How does a small protein grip a surface made largely of loops, where acidic side chains lie among oily ones? It has to cover the hydrophobic patches without leaving buried charges unpaired. That is the problem a 76-residue minibinder faces on this DUF3993 domain-containing protein from Bacillaceae.

Target sequence: MKKYISIAMLVGALTFTSGCGAEISKVAEEHSQMVMSSIENKAEAKTMAVEKPNVEQLSTDLIDRIVQETDANYKVKQFQSIEEVEQHLQKVASKELSSQIADVYFEEREGGLYLVPTELFPWVNTDKPYELEQISEFEYKLTQSNQSDLYGTYTIDIDFIYENNHWIIKNFEIK

Starting binder: QRRGRGPLSLTREERYERVLRFLERKVAENPDDEELRALLEAVRQMGPPFNKPPPASPDFDPGNLVKYIARYLARQ

Folding the sequences together gives this model.
């Protein structure tokens, strides 16, 4: 009867654990920004600082961009073509990864774009420990060992690159 | 056709078979779960590679199949 309660529980559980931490982080960010303003470090930040990627936000954002709202026939509401959803994915992923994802999860048909109702790929669990290795100023690699009922035990590697003044997911690999 | 072994390189037929086997296992493990049985039947009717619409049902949101599988992953 309440088939959609599991979706709400998934969102609720993630939001619940993240909500407490997010409020504290917001206060700390505001304090740091105020200090930066006082020193006028904004020009220096513009020229030098490439901070590490927010890998948890990027990882979650990619999934959110795949799981699109549809009607009862899987017709995607926001987009009408593969090109549109590829451009949407490219805000957080490389062109190649975006194309691969679009080929798996979307299909352009007469009349619009449709979501393919298949399983999500194995992914990072941002609530569990992971390793984050700096490869260069513009590249990081996330590694995490995971276990899921669908995929069993797996290790995921995710490459993040700095491109066009922001971080994106370049690719990922499952071992 | 054989390509790289990453999860995005599987064909839709291979993905369909994986989803089908997963749902068959979950139904066997949870024989009283009518929602799982309905989901398995819907996937069987959609056929490989998910090219057919799901059966019409006022209680089934076909956009939620991806979310159902994500739910199981989140509970790990």
């Amino acid at each position: 009867m309440k088939k959609y309660i599991s979706i709400a529980m998934l969102v609720g559980a993630l939001t619940f654990t993240s909500g407490c931490g997010a409020e504290i982080s917001k206060v700390a960010e505001e304090h740091s920004q105020m200090v930066m303003s006082s020193i006028e470090n904004k020009a220096e930040a513009k020229t030098m600082a490439v901070e590490k990627p927010n890998v948890e936000q990027l990882s979650t954002d990619l999934i959110d961009r795949i799981v699109q709202e549809t009607d009862a026939n899987y017709k995607v509401k926001q987009f009408q073509s593969i090109e549109e959803v590829e451009q949407h994915l490219q805000k957080v992923a490389s062109k190649e990864l975006s194309s691969q994802i679009a080929d798996v999860y979307f299909e352009e048909r007469e009349g619009g774009l449709y979501l393919v109702p298949t399983e999500l790929f194995p992914w990072v669990n941002t609530d569990k420990p992971y390793e984050l290795e700096q490869i260069s100023e513009f590249e990081y690699k996330l590694t995490q060992s995971n276990q899921s009922d669908l995929y069993g035990t797996y290790t995921i590697d995710i490459d993040f690159i700095y491109e066009n003044n922001h971080w994106i997911i370049k690719n990922f690999e499952i071992k | 056709q054989r390509r790289g072994r990453g999860p995005l390189s599987l064909t839709r037929e291979e993905r369909y078979e994986r989803v089908l086997r997963f749902l068959e296992r979950k139904v066997a493990e949870n024989p009283d779960d009518e929602e799982l049985r309905a989901l398995l039947e819907a996937v069987r009717q959609m056929g490989p590679p998910f090219n057919k619409p799901p059966p019409a049902s006022p209680d089934f949101d076909p956009g939620n199949l991806v979310k159902y599988i994500a739910r199981y992953l989140a509970r790990q």

Every structure and every change in binding here is computed, and none has been checked by experiment. Each candidate mutates the parent sequence, meaning the best binder so far.

## Candidate 1

In helix 3, proline 62 rests against target Ala72 and Tyr74, and glycine 63 grazes target Thr70 and Tyr74. Does changing proline 62 to tyrosine and glycine 63 to methionine tighten predicted binding?

Result: No, it is essentially unchanged. Met63 meets target Thr70 while Tyr62 only brushes target Tyr74, so gain and loss may cancel.

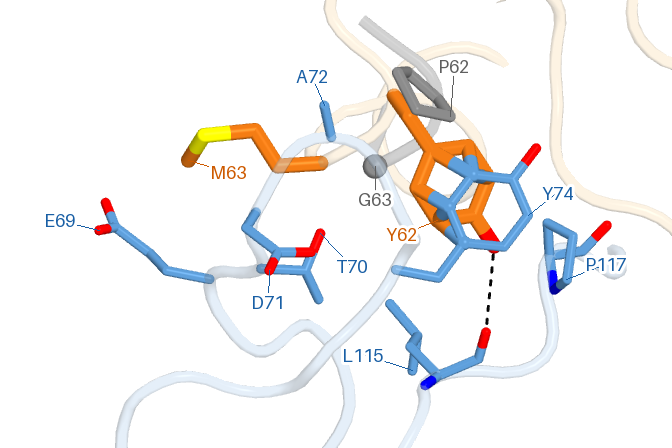
Proline 62 to tyrosine and glycine 63 to methionine near target Thr70 and Tyr74, with old side chains gray, new ones orange and target residues blue. These views use one predicted model apiece and draw its polar contacts as dashes; some don't hold up in repeat predictions, and the text doesn't count them.

## Candidate 2

Arginine 25 in helix 1 skims target Asp149; arginine 71 in helix 3 has no steady partner. Does changing arginine 25 to lysine and arginine 71 to histidine make a stronger or weaker predicted binder?

Result: Neither. The binder shifts, but neither new side chain holds a target contact.

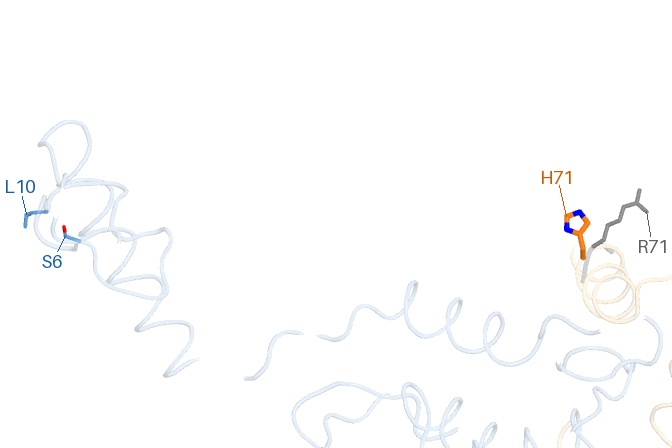
Arginine 71 to histidine, with target Ser6 and Leu10.

## Candidate 3

Arginine 18 in helix 1 lies against target Tyr151. Is predicted binding lower or higher after changing arginine 18 to tryptophan and the unengaged arginine 71 to leucine?

Result: Essentially the same. Trp18 only grazes target Glu119, Leu150 and Tyr151, and Leu71 stays free, so the added hydrophobic surface seems little used.

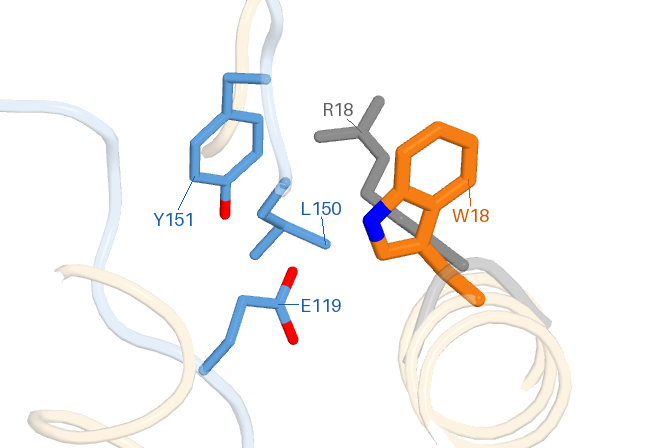
Arginine 18 to tryptophan, with target Glu119, Leu150 and Tyr151.

## Candidate 4

Arginine 15 in helix 1 touches target Val104 and Thr118 and forms a salt bridge with Glu119; alanine 74 in helix 3 has no partner. Up, down or flat: where do arginine 15 to valine and alanine 74 to threonine send predicted binding?

Result: Down. The binder cannot be placed reliably, so the missing salt bridge is only a plausible cause.

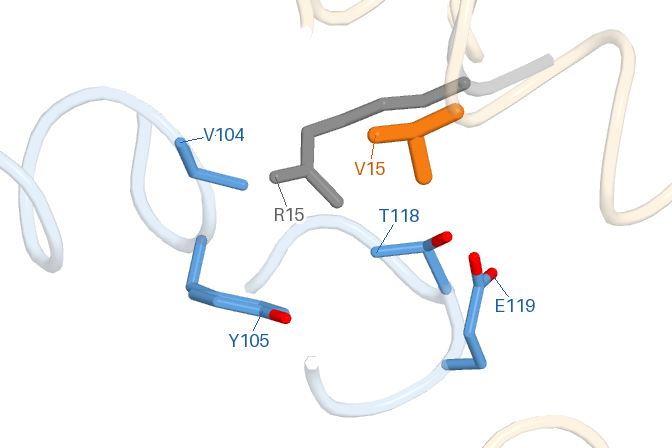
Arginine 15 to valine, with target Val104, Thr118 and Glu119.

## Candidate 5

Serine 57, in a loop, makes no lasting contact, and glycine 63 skims target Thr70 and Tyr74. With serine 57 to threonine and glycine 63 to alanine, is tighter binding expected?

Result: No, it is about the same. The pose moves and Ala63 reaches target Thr70, apparently too small a gain to matter here.

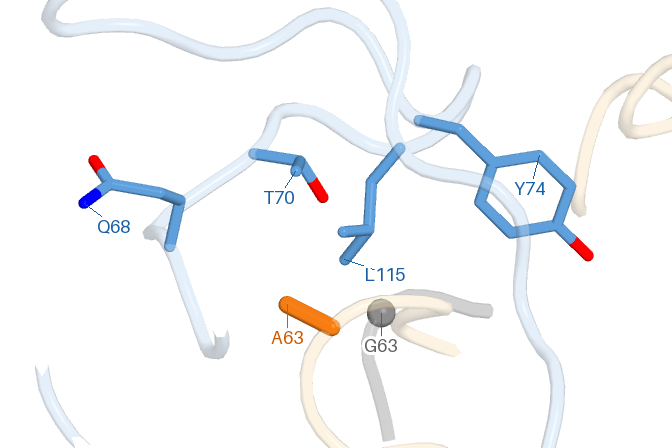
Glycine 63 to alanine, with target Thr70 and Tyr74.

## Candidate 6

In helix 2, methionine 46 leans on target Tyr74 and Pro117, while glutamate 35 is unengaged. Do glutamate 35 to tyrosine and methionine 46 to valine give a stronger or weaker binder?

Result: Neither; it is predicted to bind equivalently. The shorter Val46 scarcely reaches those partners, but binder Val66 gains target Thr118, perhaps compensating.

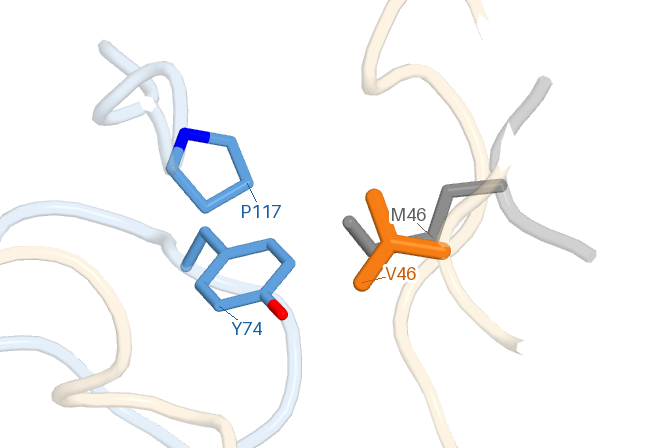
Methionine 46 to valine, with target Tyr74 and Pro117.

## Candidate 7

Loop aspartate 59 has no steady partner, and glycine 63 lies at the edge of target Thr70. Is modelled binding lower or higher after changing aspartate 59 to asparagine and glycine 63 to arginine?

Result: Neither. Arg63 touches target Thr70 and pairs with Glu69, but an exposed salt bridge may only repay the water it displaces.

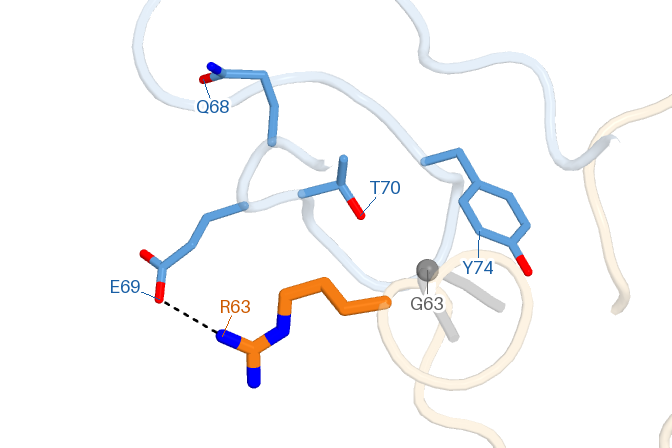
Glycine 63 to arginine, with target Glu69 and Thr70.

## Candidate 8

In helix 3, valine 66 contacts target Pro117 and Leu120, and alanine 70 only Leu120. Does predicted binding go up, down or stay flat with valine 66 to proline and alanine 70 to methionine?

Result: Up, by a large margin, and this becomes the parent sequence. Met70 settles among target Val67, Tyr105, Leu115, Pro117 and Leu120, while Pro66 meets target Tyr74 and Pro117. The binder shifts, its Arg18 and Arg71 forming salt bridges with target Glu119 and Asp64 respectively. Filling a hydrophobic pocket probably helps, though neither mutation is tested alone.

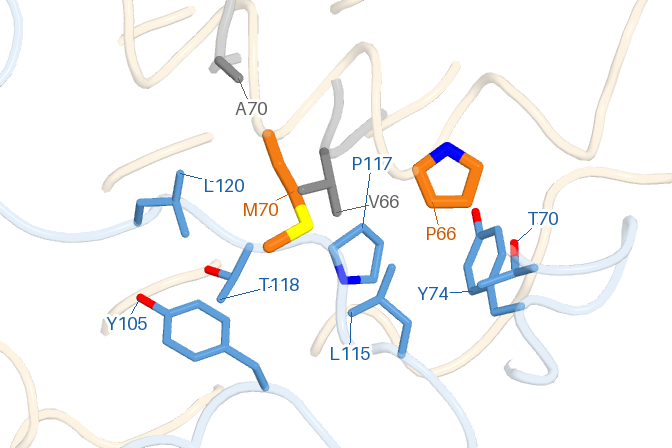
Valine 66 to proline and alanine 70 to methionine near target Tyr74, Tyr105 and Leu120, with the old binder laid onto the new pose.

## Candidate 9

Arginine 15 touches target Val104 and Thr118; arginine 71 now engages target Asp64 and Val67. Do arginine 15 to proline and arginine 71 to lysine tighten binding?

Result: No; predicted binding is far weaker, with no dependable pose. Proline may disrupt helix 1, and lysine may pair less well with target Asp64.

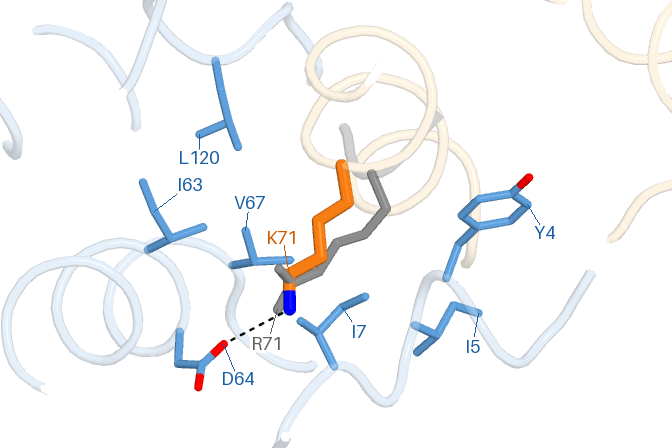
Arginine 71 to lysine, with target Asp64 and Val67.

## Candidate 10

Proline 66 sits against target Tyr74 and Pro117; lysine 67 touches target Val67 and pairs with Glu69. Is the binder stronger or weaker with proline 66 to alanine and lysine 67 to alanine?

Result: Weaker, as modelled. Ala66 keeps both partners, whereas Ala67 loses the salt bridge and scarcely reaches target Val67, making the lost lysine the likelier cause.

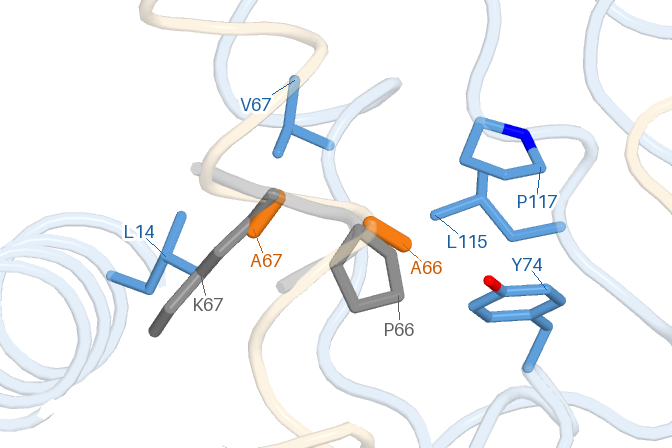
Proline 66 and lysine 67 to alanine near target Val67, Tyr74 and Pro117, with the old binder laid onto the new pose.

## Candidate 11

In the binder's long loop, lysine 52 brushes target Tyr74, and proline 53 contacts target Asn73 and Tyr74. Is predicted binding lower or higher after changing lysine 52 to tyrosine and proline 53 to leucine?

Result: Much lower. The contacts do not explain it: they persist, and Leu53 even adds target Ala72.

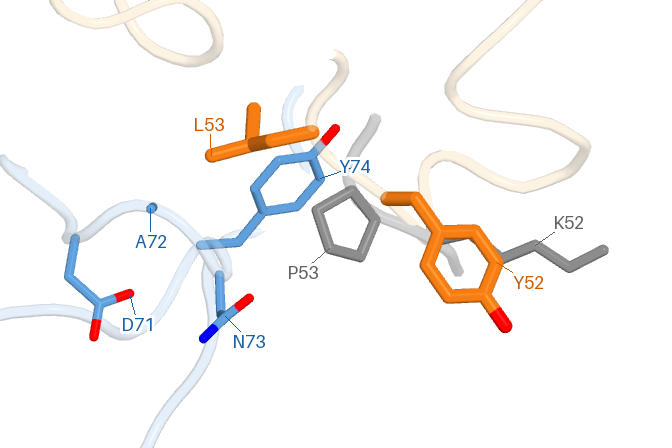
Lysine 52 to tyrosine and proline 53 to leucine, with target Ala72, Asn73 and Tyr74.

## Candidate 12

Glycine 63 skims target Thr70, Asp71 and Ala72, while methionine 70 fills the pocket. Up, down or flat: what is predicted for glycine 63 to alanine with methionine 70 to arginine?

Result: Far down. Ala63 makes only glancing contacts, Arg70 merely brushes target Ile63, and the shifted binder loses salt bridges to target Glu119 and Asp149. The oily pocket probably rejects a charge.

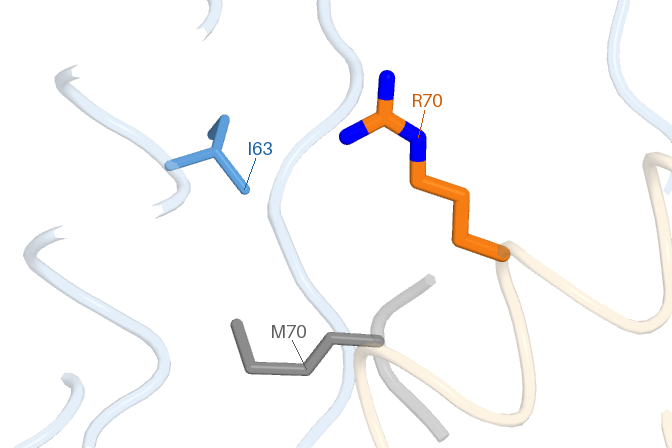
Methionine 70 to arginine near target Ile63, with the old binder laid onto the new pose.

## Candidate 13

Arginine 15 lies along target Val104 and Thr118, and leucine 73 in helix 3 touches target Glu119. Do arginine 15 to phenylalanine and leucine 73 to methionine tighten binding?

Result: No; computed binding is much weaker, and the placement is uncertain. An aromatic ring may be a poor substitute for positive charge near target Glu119.

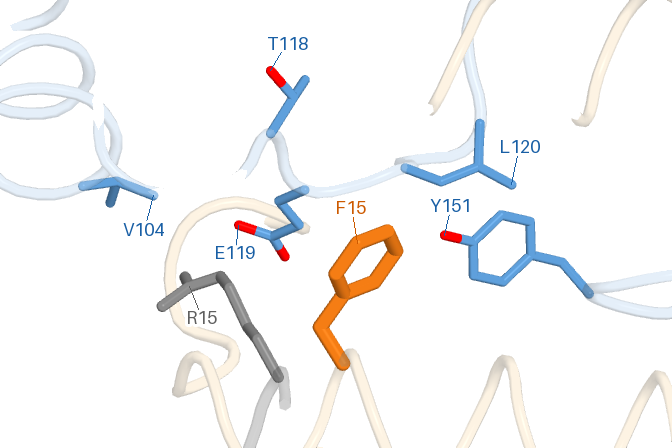
Arginine 15 to phenylalanine, with target Val104, Thr118 and Glu119.

## Candidate 14

Phenylalanine 22 in helix 1 covers target Asp149 and Leu150; proline 62 grazes target Ala72. Do phenylalanine 22 to asparagine and proline 62 to isoleucine make a stronger or weaker predicted binder?

Result: A far weaker one. Asn22 retains only target Leu150, Ile62 finds no partner, and binder Arg25 loses its salt bridge to target Asp149. The ring may have steadied this edge of the interface.

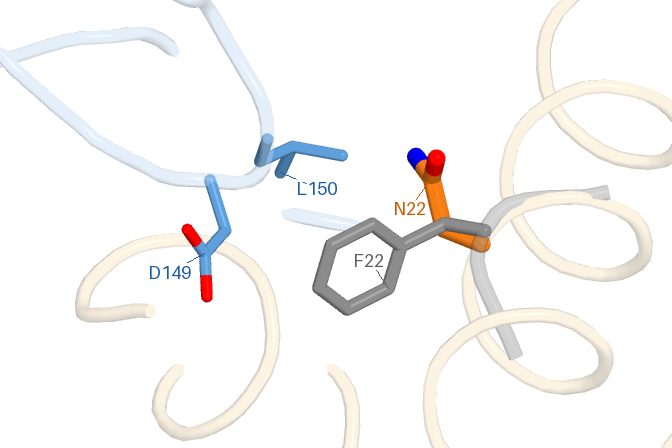
Phenylalanine 22 to asparagine, with target Asp149 and Leu150.

## Candidate 15

Arginine 15 meets target Val104 and Thr118, and methionine 70 occupies the pocket beside target Tyr105. Is expected binding lower or higher after changing arginine 15 to phenylalanine and methionine 70 to leucine?

Result: Far lower, without a trustworthy pose. Phe15 also features in candidate 13's decline, so we cannot tell whether leucine suits the pocket.

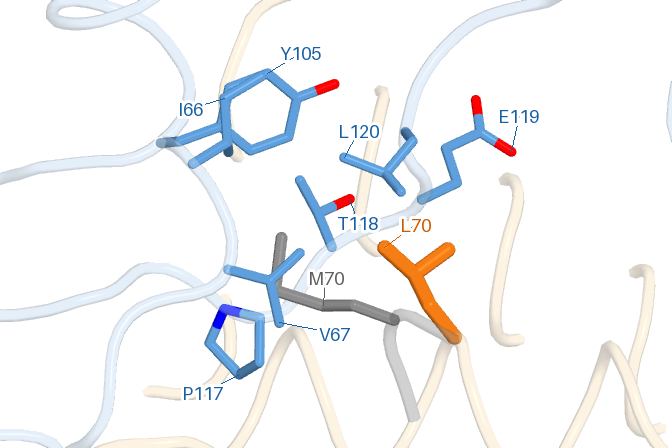
Methionine 70 to leucine near target Val67, Tyr105 and Leu120, with the variant laid onto the parent's pose.

## Candidate 16

Both residues here lie in loops: leucine 8 nestles against target Ile101, Phe121 and Phe172, and phenylalanine 50 against target Val116, Pro117 and Thr118. Is predicted binding up, down or flat with leucine 8 to tyrosine and phenylalanine 50 to threonine?

Result: Sharply down. In a shifted pose, Tyr8 touches target Pro122 and hydrogen-bonds to Glu119, while Thr50 only skims target Arg109. The new polar contacts apparently cannot replace the lost hydrophobic ones.

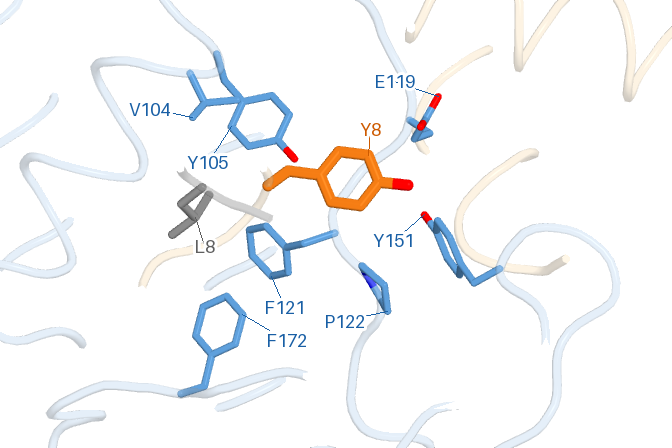
Leucine 8 to tyrosine, with target Glu119, Phe121 and Phe172.

## Candidate 17

Loop proline 54 touches target Tyr74, and glycine 63 grazes target Thr70, Asp71 and Ala72. Do proline 54 to methionine and glycine 63 to alanine tighten binding?

Result: Yes, predicted binding is tighter, and this becomes the parent sequence. Met54 contacts target Ala72 and Tyr74 and forms a backbone hydrogen bond with Ala72, while Ala63 meets target Asp71. Replacing proline frees a backbone NH, which may permit that bond, but either mutation could contribute.

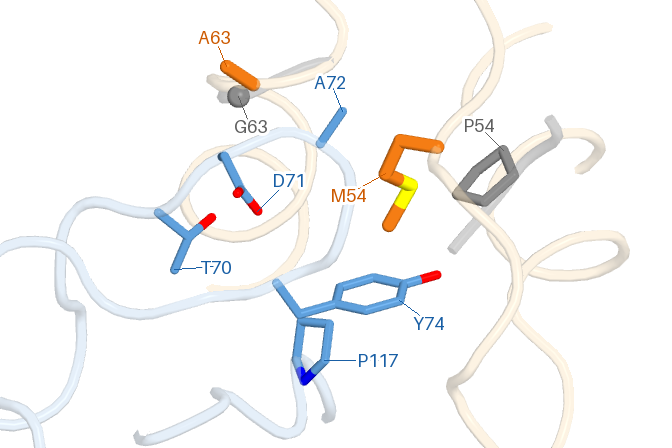
Proline 54 to methionine and glycine 63 to alanine, with target Asp71, Ala72 and Tyr74.

## Candidate 18

Arginine 15 contacts target Val104, Thr118 and Glu119; proline 66 contacts target Tyr74 and Pro117. Do arginine 15 to tyrosine and proline 66 to isoleucine give a stronger or weaker predicted binder?

Result: A far weaker one, with no reliable placement. Every replacement of Arg15 has left the pose uncertain, suggesting that it anchors the binder, although each comes with a second mutation.

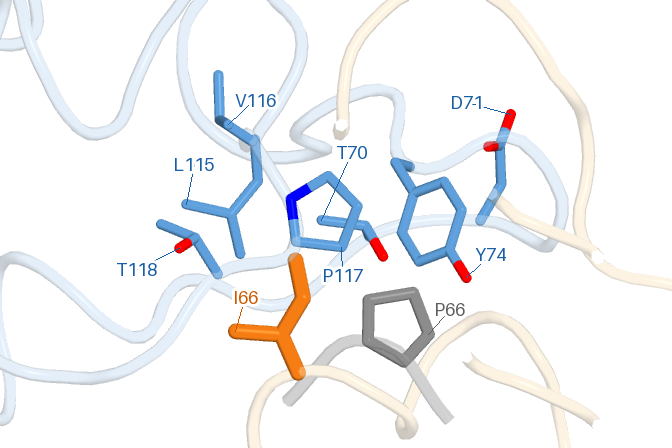
Proline 66 to isoleucine, with target Tyr74 and Pro117.

## What does this target want?

The best design is candidate 17, predicted to bind far better than the start. It carries proline 54 to methionine, glycine 63 to alanine, valine 66 to proline and alanine 70 to methionine.

Final binder: QRRGRGPLSLTREERYERVLRFLERKVAENPDDEELRALLEAVRQMGPPFNKPMPASPDFDPANLPKYIMRYLARQ

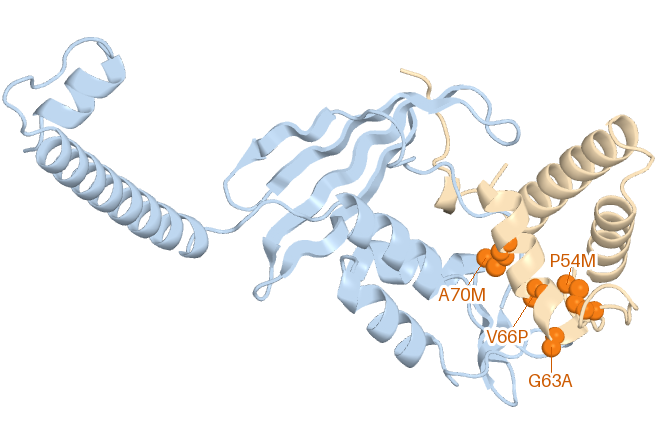
The final complex, with the target pale blue, the binder pale orange and the mutated side chains as orange spheres.

The predictions favor a long, flexible, nonpolar side chain at binder position 70, in the pocket around target Tyr105, with a compact residue at 66. They also favor keeping the binder's hydrophobic Leu8, Phe22 and Phe50 against target Phe121, Leu150 and Val116 respectively, and combining Ala63 with a backbone at 54 that can hydrogen-bond to target Ala72.

Around these contacts they favor positive charge: binder Arg15 and Arg18 by target Glu119, binder Lys67 by target Glu69, and binder Arg71 by target Asp64. They argue against replacing Arg15, putting a charge at 70, making the hydrophobic anchors polar, or altering binder Lys52 and Pro53 together. Since the mutations all come in pairs, each single-position preference remains an inference.